Student: The target is a DUF493 domain-containing protein from Bacteroidota: MFMQSPQSPFGNNEKLKFPLSYDLKIIVISGNNHDDNKAMCEQIFVKLNVRFSNWRQKESKKGKYTSYTVHVRIIDEMMMKQLYAELNSIPGIKMAI

The starting binder is an antibody Fv: VH: QVQLKESGPGLVAPSQSLSITCTVSGLSLSGHAMNWVRQPPGKGLEWLGMIALMGVAFYNSTLKSRLSISKDNSKSQIFLKMNSLQTIDDARYYCVRNTDDGVELEYWGQGTLVTVSA VL: QAVVTQESALTTSPGETVTLTCRSSTGAVTESHYANWVQEKPDHLFTGLIGATDNRLPGVPARFSGSLIGDKAALTITGAQTEDEAIYFCALLSNGQWVFGGGTKLTVL

Here is the predicted structure of the unmutated complex.
Amino acid sequence: MFMQSPQSPFGNNEKLKFPLSYDLKIIVISGNNHDDNKAMCEQIFVKLNVRFSNWRQKESKKGKYTSYTVHVRIIDEMMMKQLYAELNSIPGIKMAI
Amino acid sequence: QVQLKESGPGLVAPSQSLSITCTVSGLSLSGHAMNWVRQPPGKGLEWLGMIALMGVAFYNSTLKSRLSISKDNSKSQIFLKMNSLQTIDDARYYCVRNTDDGVELEYWGQGTLVTVSA
Amino acid sequence: QAVVTQESALTTSPGETVTLTCRSSTGAVTESHYANWVQEKPDHLFTGLIGATDNRLPGVPARFSGSLIGDKAALTITGAQTEDEAIYFCALLSNGQWVFGGGTKLTVL
């Protein structure tokens, strides 16, 4: 195994400039009420000091999952990587895209 | 209509790096998460990683130290780089687009064959 | 590390109903695994069929359906056709990663 720095997730011309605000999309299996789903995500936002606002949602075609959208402010690349990693590591409840 | 086309080197020497480009037509990359998947000859599929809408990449944990996924929305391209190739990395490499606002592995490219040999 | 297991091969006949299954080594498959089903036809032509357990993707024939049966994800083909002869892979989301099964080779005779 090589002892080297982590690889950058960003490509040549798509370097993000921080701080960055955007609409984060989070996929959750339908079945829990929306407030509970948002609270689970918000625990991660608070833990990582991510500012967030303006929640909205839509149901999938068959209502099997809900796509949430929340506006977030990300101050650097490390915060962004941690946020997505923590959201995506929750088995079957959350998938951030 | 959506098309995904992978372009890679074909043949790579052991211990060298692999670079593959996926070119997407018929959609904007900024609307869909994109995946890399490989299939070794005569074997099943292995997920390599995903790049999210804003460019954050996630990797198969067993391969993470060797992988880099990035994209260029202006060229409608997604990139895979893999370091330190060995013969166990022989495979057909595919890019895969998720559904809009979804998690479904919907559209697959034709794949590009990569062979690791001297 | 999750291991996803599928039947290696199944044989059916035109007009018959066949069910393919997908099991996880870590326990029961649930909605939280977001089971996907993917079809591979010659030569290396992959098409997504089902996502999120039972969500049939656009353009996929209605004879394909997904479900949970017992502790497994399932793909059911109701009224199999000769063009359904293919390899079918399931994928489960486990620990933030997609894990594919080994694939089921379906023969339609």

Where do they meet?

Tutor: Structures and outcomes here are all computed, and none is measured. H: and L: mark the antibody's heavy and light chains, each numbered sequentially; unprefixed residues are the target's. CDR-H2 lies against strand residues Leu20, Tyr22 and Ile97 and helix residues Met80 and Tyr84. CDR-H3 meets Lys25, Ile27, Lys58, Tyr65 and Met95, while the light chain reaches Ile29, Lys62 and Lys64.

Student: What happens with serine in place of H:Met54, alanine in place of H:Asp101 and glycine in place of L:Ser32?

Tutor: The modelled interface deteriorates, and the mutant cannot be placed reliably. In the baseline, H:Met54 rests on Leu20 and Tyr22, H:Asp101 forms salt bridges with Lys25 and Lys58, and L:Ser32 grazes Ile29. Lost packing or lost charge could be responsible.

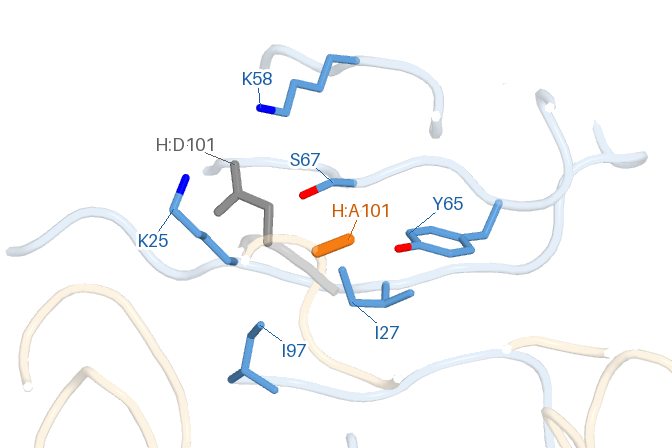
Alanine in place of H:Asp101, laid onto the baseline pose near Lys25 and Lys58, with the old side chain gray, the new one orange and target residues blue. These views use one predicted model apiece and draw its polar contacts as dashes; a bond that most other predictions lack is treated as absent in the text.

Student: And glycine in place of H:Ala33, with methionine in place of L:Glu31?

Tutor: The modelled interaction gets weaker, again without a dependable pose. H:Ala33 only brushes Ile97, but L:Glu31 pairs with Lys64, a salt bridge methionine cannot make. Either replacement may contribute.

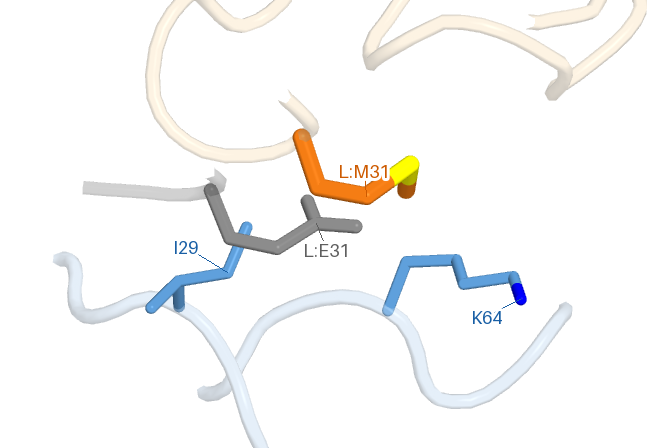
Methionine in place of L:Glu31, with Ile29 and Lys64.

Student: What about aspartate in place of H:Glu104, in CDR-H3?

Tutor: The modelled interface holds about level. Glutamate packs and hydrogen-bonds against Tyr65, which the shorter aspartate hardly reaches in a shifted pose. That bond seems dispensable.

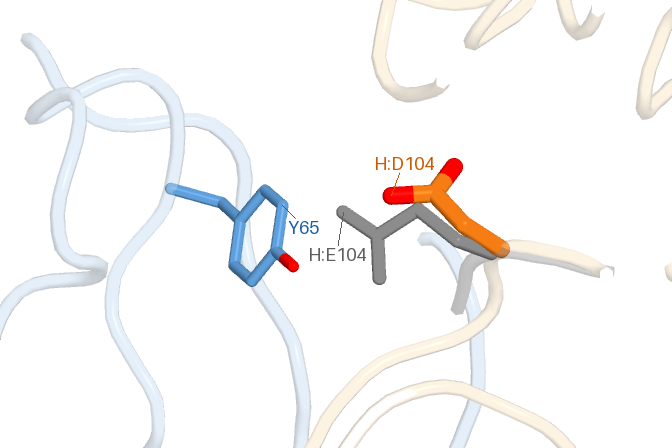
Aspartate in place of H:Glu104, with Tyr65.

Student: Arginine in place of L:Ser32, in CDR-L1?

Tutor: This weakens the modelled interaction. Serine just skims Ile29, and with arginine no trustworthy pose emerges. A long, positive side chain may suit this lysine-rich surface poorly.

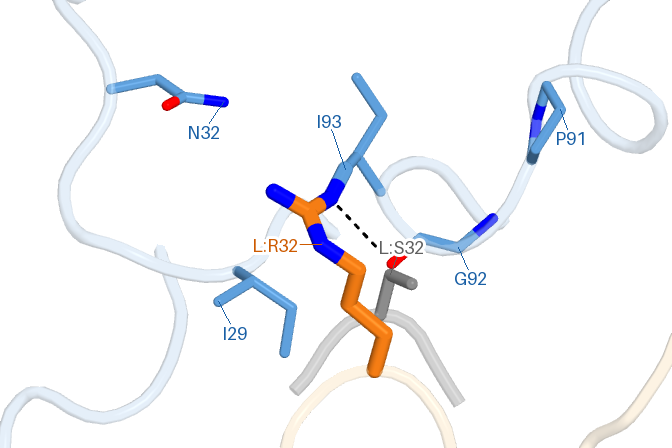
Arginine in place of L:Ser32, with Ile29, Asn32 and Gly92.

Student: How about glycine in place of H:Leu53 and methionine in place of H:Tyr59?

Tutor: The modelled interaction is essentially unchanged, so the baseline stays. Glycine gives up leucine's packing on Lys25 and Ile97. As the pose moves, methionine settles on Phe10 and Gly11, whereas tyrosine only grazes Ser8, and H:Met50 reaches Ile97. Gains and losses may cancel.

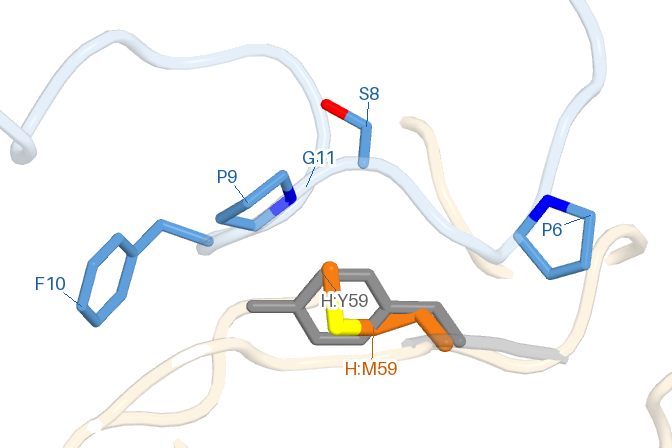
Methionine in place of H:Tyr59, with the old binder laid onto the new pose near Ser8, Phe10 and Gly11.

Student: What follows from tyrosine in place of H:Val56 and leucine in place of H:Phe58?

Tutor: The modelled interface improves greatly, and this mutant becomes the baseline. Tyrosine keeps valine's contacts with Met80 and Tyr84 and adds Lys81, while leucine takes over phenylalanine's place on Tyr84. The pose shifts, bringing H:Met54 onto Leu16 and Met80. A broad ring plausibly covers the helix better, although the replacements arrive together.

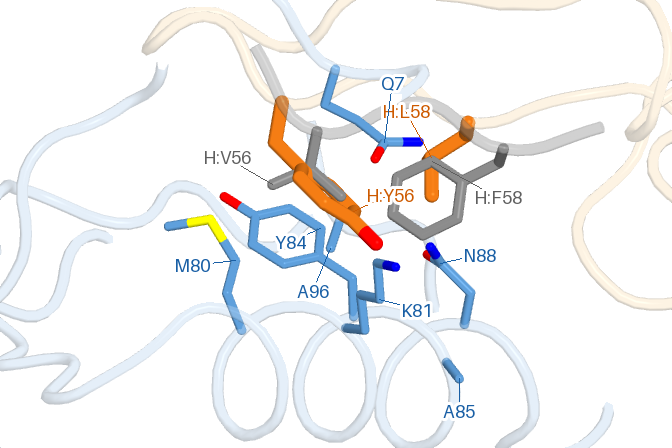
Tyrosine in place of H:Val56 and leucine in place of H:Phe58, with Met80, Lys81 and Tyr84.

Student: And phenylalanine in place of H:Ala52, serine in place of H:Leu58 and valine in place of H:Gly102?

Tutor: The modelled interaction gets much weaker, leaving no credible pose. In the baseline, H:Ala52 sits against Ile97 and H:Gly102 lightly touches Tyr65 and Ile97, so larger residues may crowd them. Serine also removes a hydrophobic partner for Tyr84.

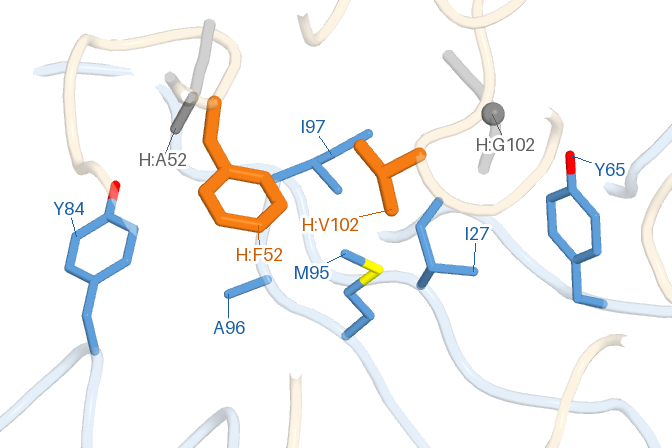
Phenylalanine in place of H:Ala52 and valine in place of H:Gly102, laid onto the baseline pose near Tyr65 and Ile97.

Student: Suppose phenylalanine returns in place of H:Leu58, with aspartate in place of H:Thr99 and phenylalanine in place of L:Tyr34?

Tutor: The modelled interface improves, and all three carry forward. H:Phe58 still meets Tyr84, and H:Asp99, like threonine, scarcely touches Tyr65. L:Phe34 loses tyrosine's hydrogen bond to the Ile29 backbone but keeps Ile27, Ile29 and Tyr65 and adds Lys94. In the shifted pose, H:Asp100 makes a backbone hydrogen bond with Lys25, while H:Asp101 trades packing on Lys25 for Ile27 and hydrogen-bonds to Tyr65. No single replacement can take the credit.

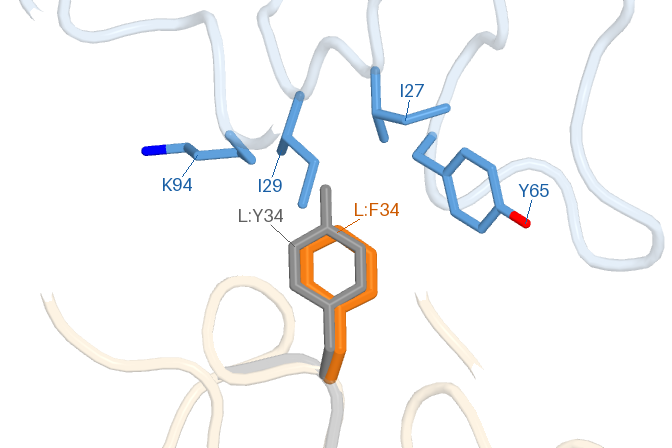
Phenylalanine in place of L:Tyr34, with the old binder laid onto the new pose near Ile27, Ile29, Tyr65 and Lys94.

Student: What does methionine do in place of H:Leu53?

Tutor: The modelled interface deteriorates sharply. Leucine lies on Ile97, whereas methionine lies on Lys25, and H:Asp101 loses Ile27 and its hydrogen bond to Ser67. Since the earlier glycine-containing mutant is tolerated, losing Ile97 may matter less than a longer side chain disturbing CDR-H3.

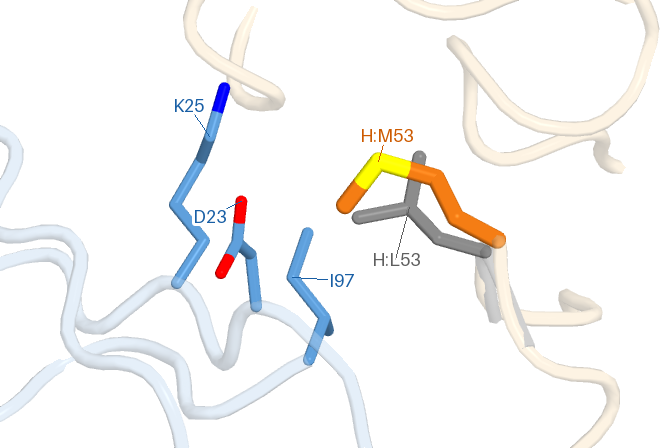
Methionine in place of H:Leu53, with Lys25 and Ile97.

Student: Isoleucine in place of both H:Val103 and L:Leu93?

Tutor: Together they make the modelled interaction far weaker. Valine covers Ile27 and Tyr65, but H:Ile103 meets Met95 instead, which L:Ile93 touches just as leucine does. The pose moves, and H:Tyr56 loses Lys81. Side-chain shape appears to matter, though either replacement could be the cause.

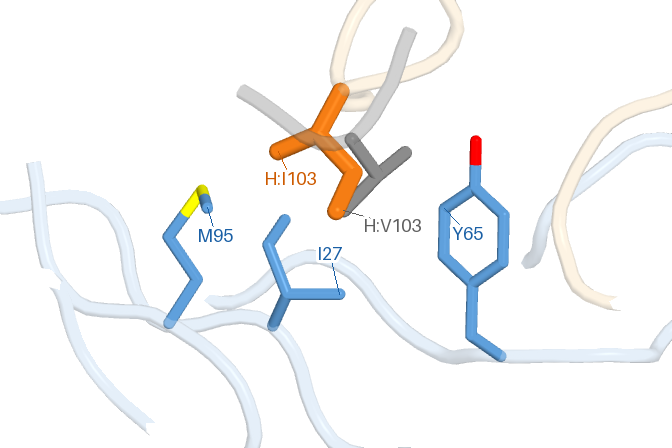
Isoleucine in place of H:Val103, with Ile27, Tyr65 and Met95.

Student: And leucine in place of H:Asp99?

Tutor: The modelled interface deteriorates severely. Aspartate only brushes Tyr65 and leucine makes no lasting contact, so direct contacts explain little. However, H:Asp100 loses its bond to Lys25, and H:Asp101 loses Ile27 and its bond to Tyr65. Aspartate may therefore support the loop's shape.

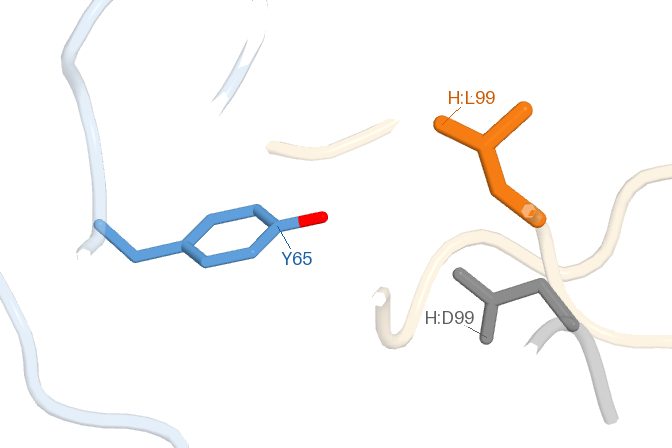
Leucine in place of H:Asp99, with Tyr65.

Student: What about tryptophan in place of L:Phe34?

Tutor: The modelled interaction becomes much weaker. Tryptophan touches the same Ile27, Ile29, Tyr65 and Lys94, but the pose shifts and those same H:Asp100 and H:Asp101 contacts disappear. The larger ring probably pushes the partners out of register.

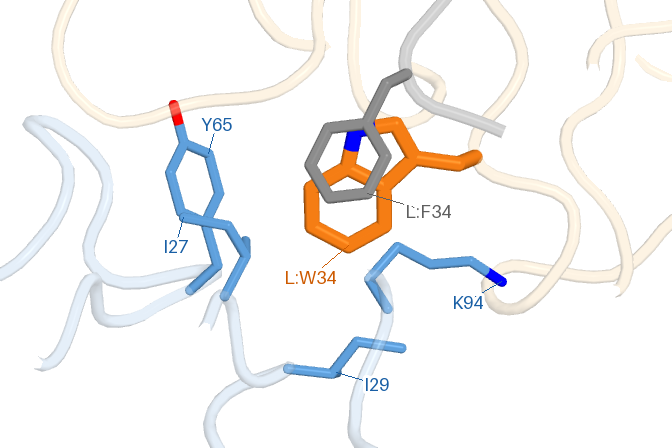
Tryptophan in place of L:Phe34, with Ile27, Ile29, Tyr65 and Lys94.

Student: Tyrosine in place of H:Gly55, in CDR-H2?

Tutor: The modelled interface stays much the same, and the baseline stands. Tyrosine packs against Leu16, which glycine hardly reaches, so an added contact need not help.

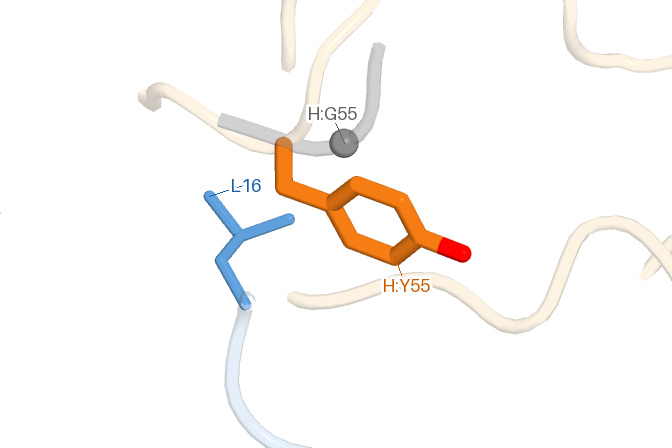
Tyrosine in place of H:Gly55, with Leu16.

Student: How does proline fare in place of H:Met54?

Tutor: The modelled interaction gets stronger, giving a new baseline. Methionine touches Leu20, Tyr22, Met80 and Tyr84; proline keeps only Tyr22 and Met80. Elsewhere, L:Ser32 gains a hydrogen bond to Lys94 and L:Ala52 loses a backbone bond to Lys64. The contacts alone don't explain the gain, but proline may stiffen CDR-H2 in a suitable shape.

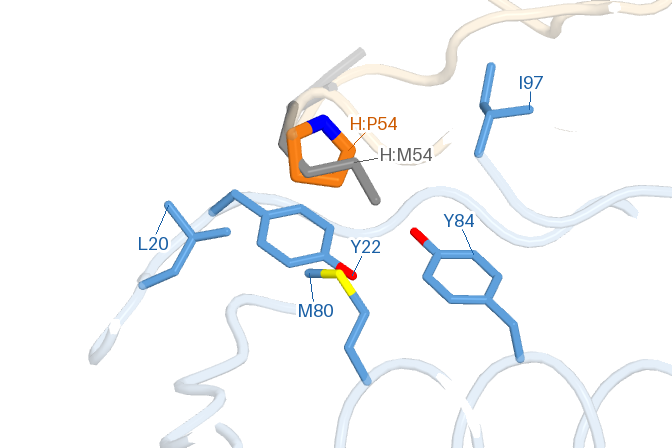
Proline in place of H:Met54, with Leu20, Tyr22, Met80 and Tyr84.

Student: And aspartate in place of L:Glu31?

Tutor: There is no real change in the modelled interface, so glutamate stays. Both acids pack and form a salt bridge with Lys64, although the mutant loses the bridge from L:Asp54 to Lys62. Charge seems more important here than length.

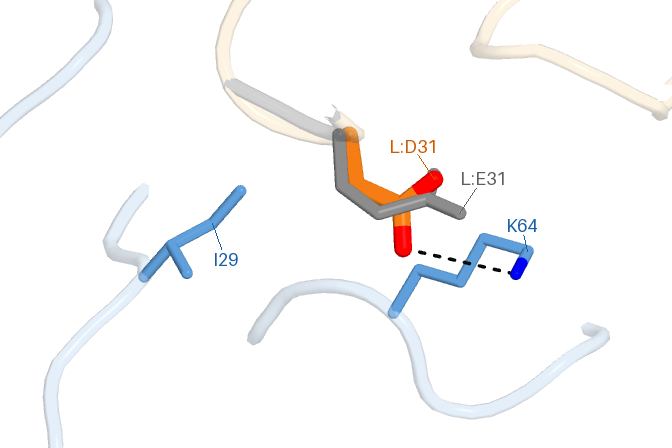
Aspartate in place of L:Glu31, with Ile29 and Lys64.

Student: Which design comes out best overall?

Tutor: The one carrying H:Pro54, H:Tyr56, H:Asp99 and L:Phe34, with H:Phe58 restored. Its modelled interface is confidently placed and far better than the starting one: VH: QVQLKESGPGLVAPSQSLSITCTVSGLSLSGHAMNWVRQPPGKGLEWLGMIALPGYAFYNSTLKSRLSISKDNSKSQIFLKMNSLQTIDDARYYCVRNDDDGVELEYWGQGTLVTVSA VL: QAVVTQESALTTSPGETVTLTCRSSTGAVTESHFANWVQEKPDHLFTGLIGATDNRLPGVPARFSGSLIGDKAALTITGAQTEDEAIYFCALLSNGQWVFGGGTKLTVL

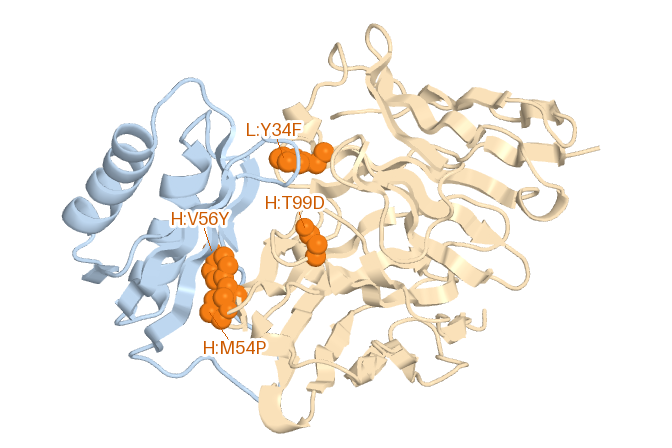
The final complex, with the target pale blue, the binder pale orange and side chains that differ from the start as orange spheres.

Student: So what does this target want from a binder?

Tutor: The predictions favor closely fitted hydrophobic packing, flanked by acids facing lysines. That means aromatic H:Tyr56 and H:Phe58 on the helix bearing Met80 and Tyr84, compact H:Pro54 at Tyr22, and H:Ala52 and H:Leu53 at Ile97. H:Val103 and L:Phe34 cover Ile27 and Tyr65, with L:Leu93 on Met95. Acids suit H:101 by Lys25 and L:31 and L:54 by Lys64, while H:Asp99 seems to help indirectly. The heavy framework also touches the loop from Phe10 to Glu14, but its contribution is untested.

The predictions argue against methionine at H:53, leucine at H:99, arginine at L:32 and tryptophan at L:34. Less certainly, because those replacements come in groups, they discourage removing the interface acids or enlarging H:Ala52, H:Gly102 and H:Val103.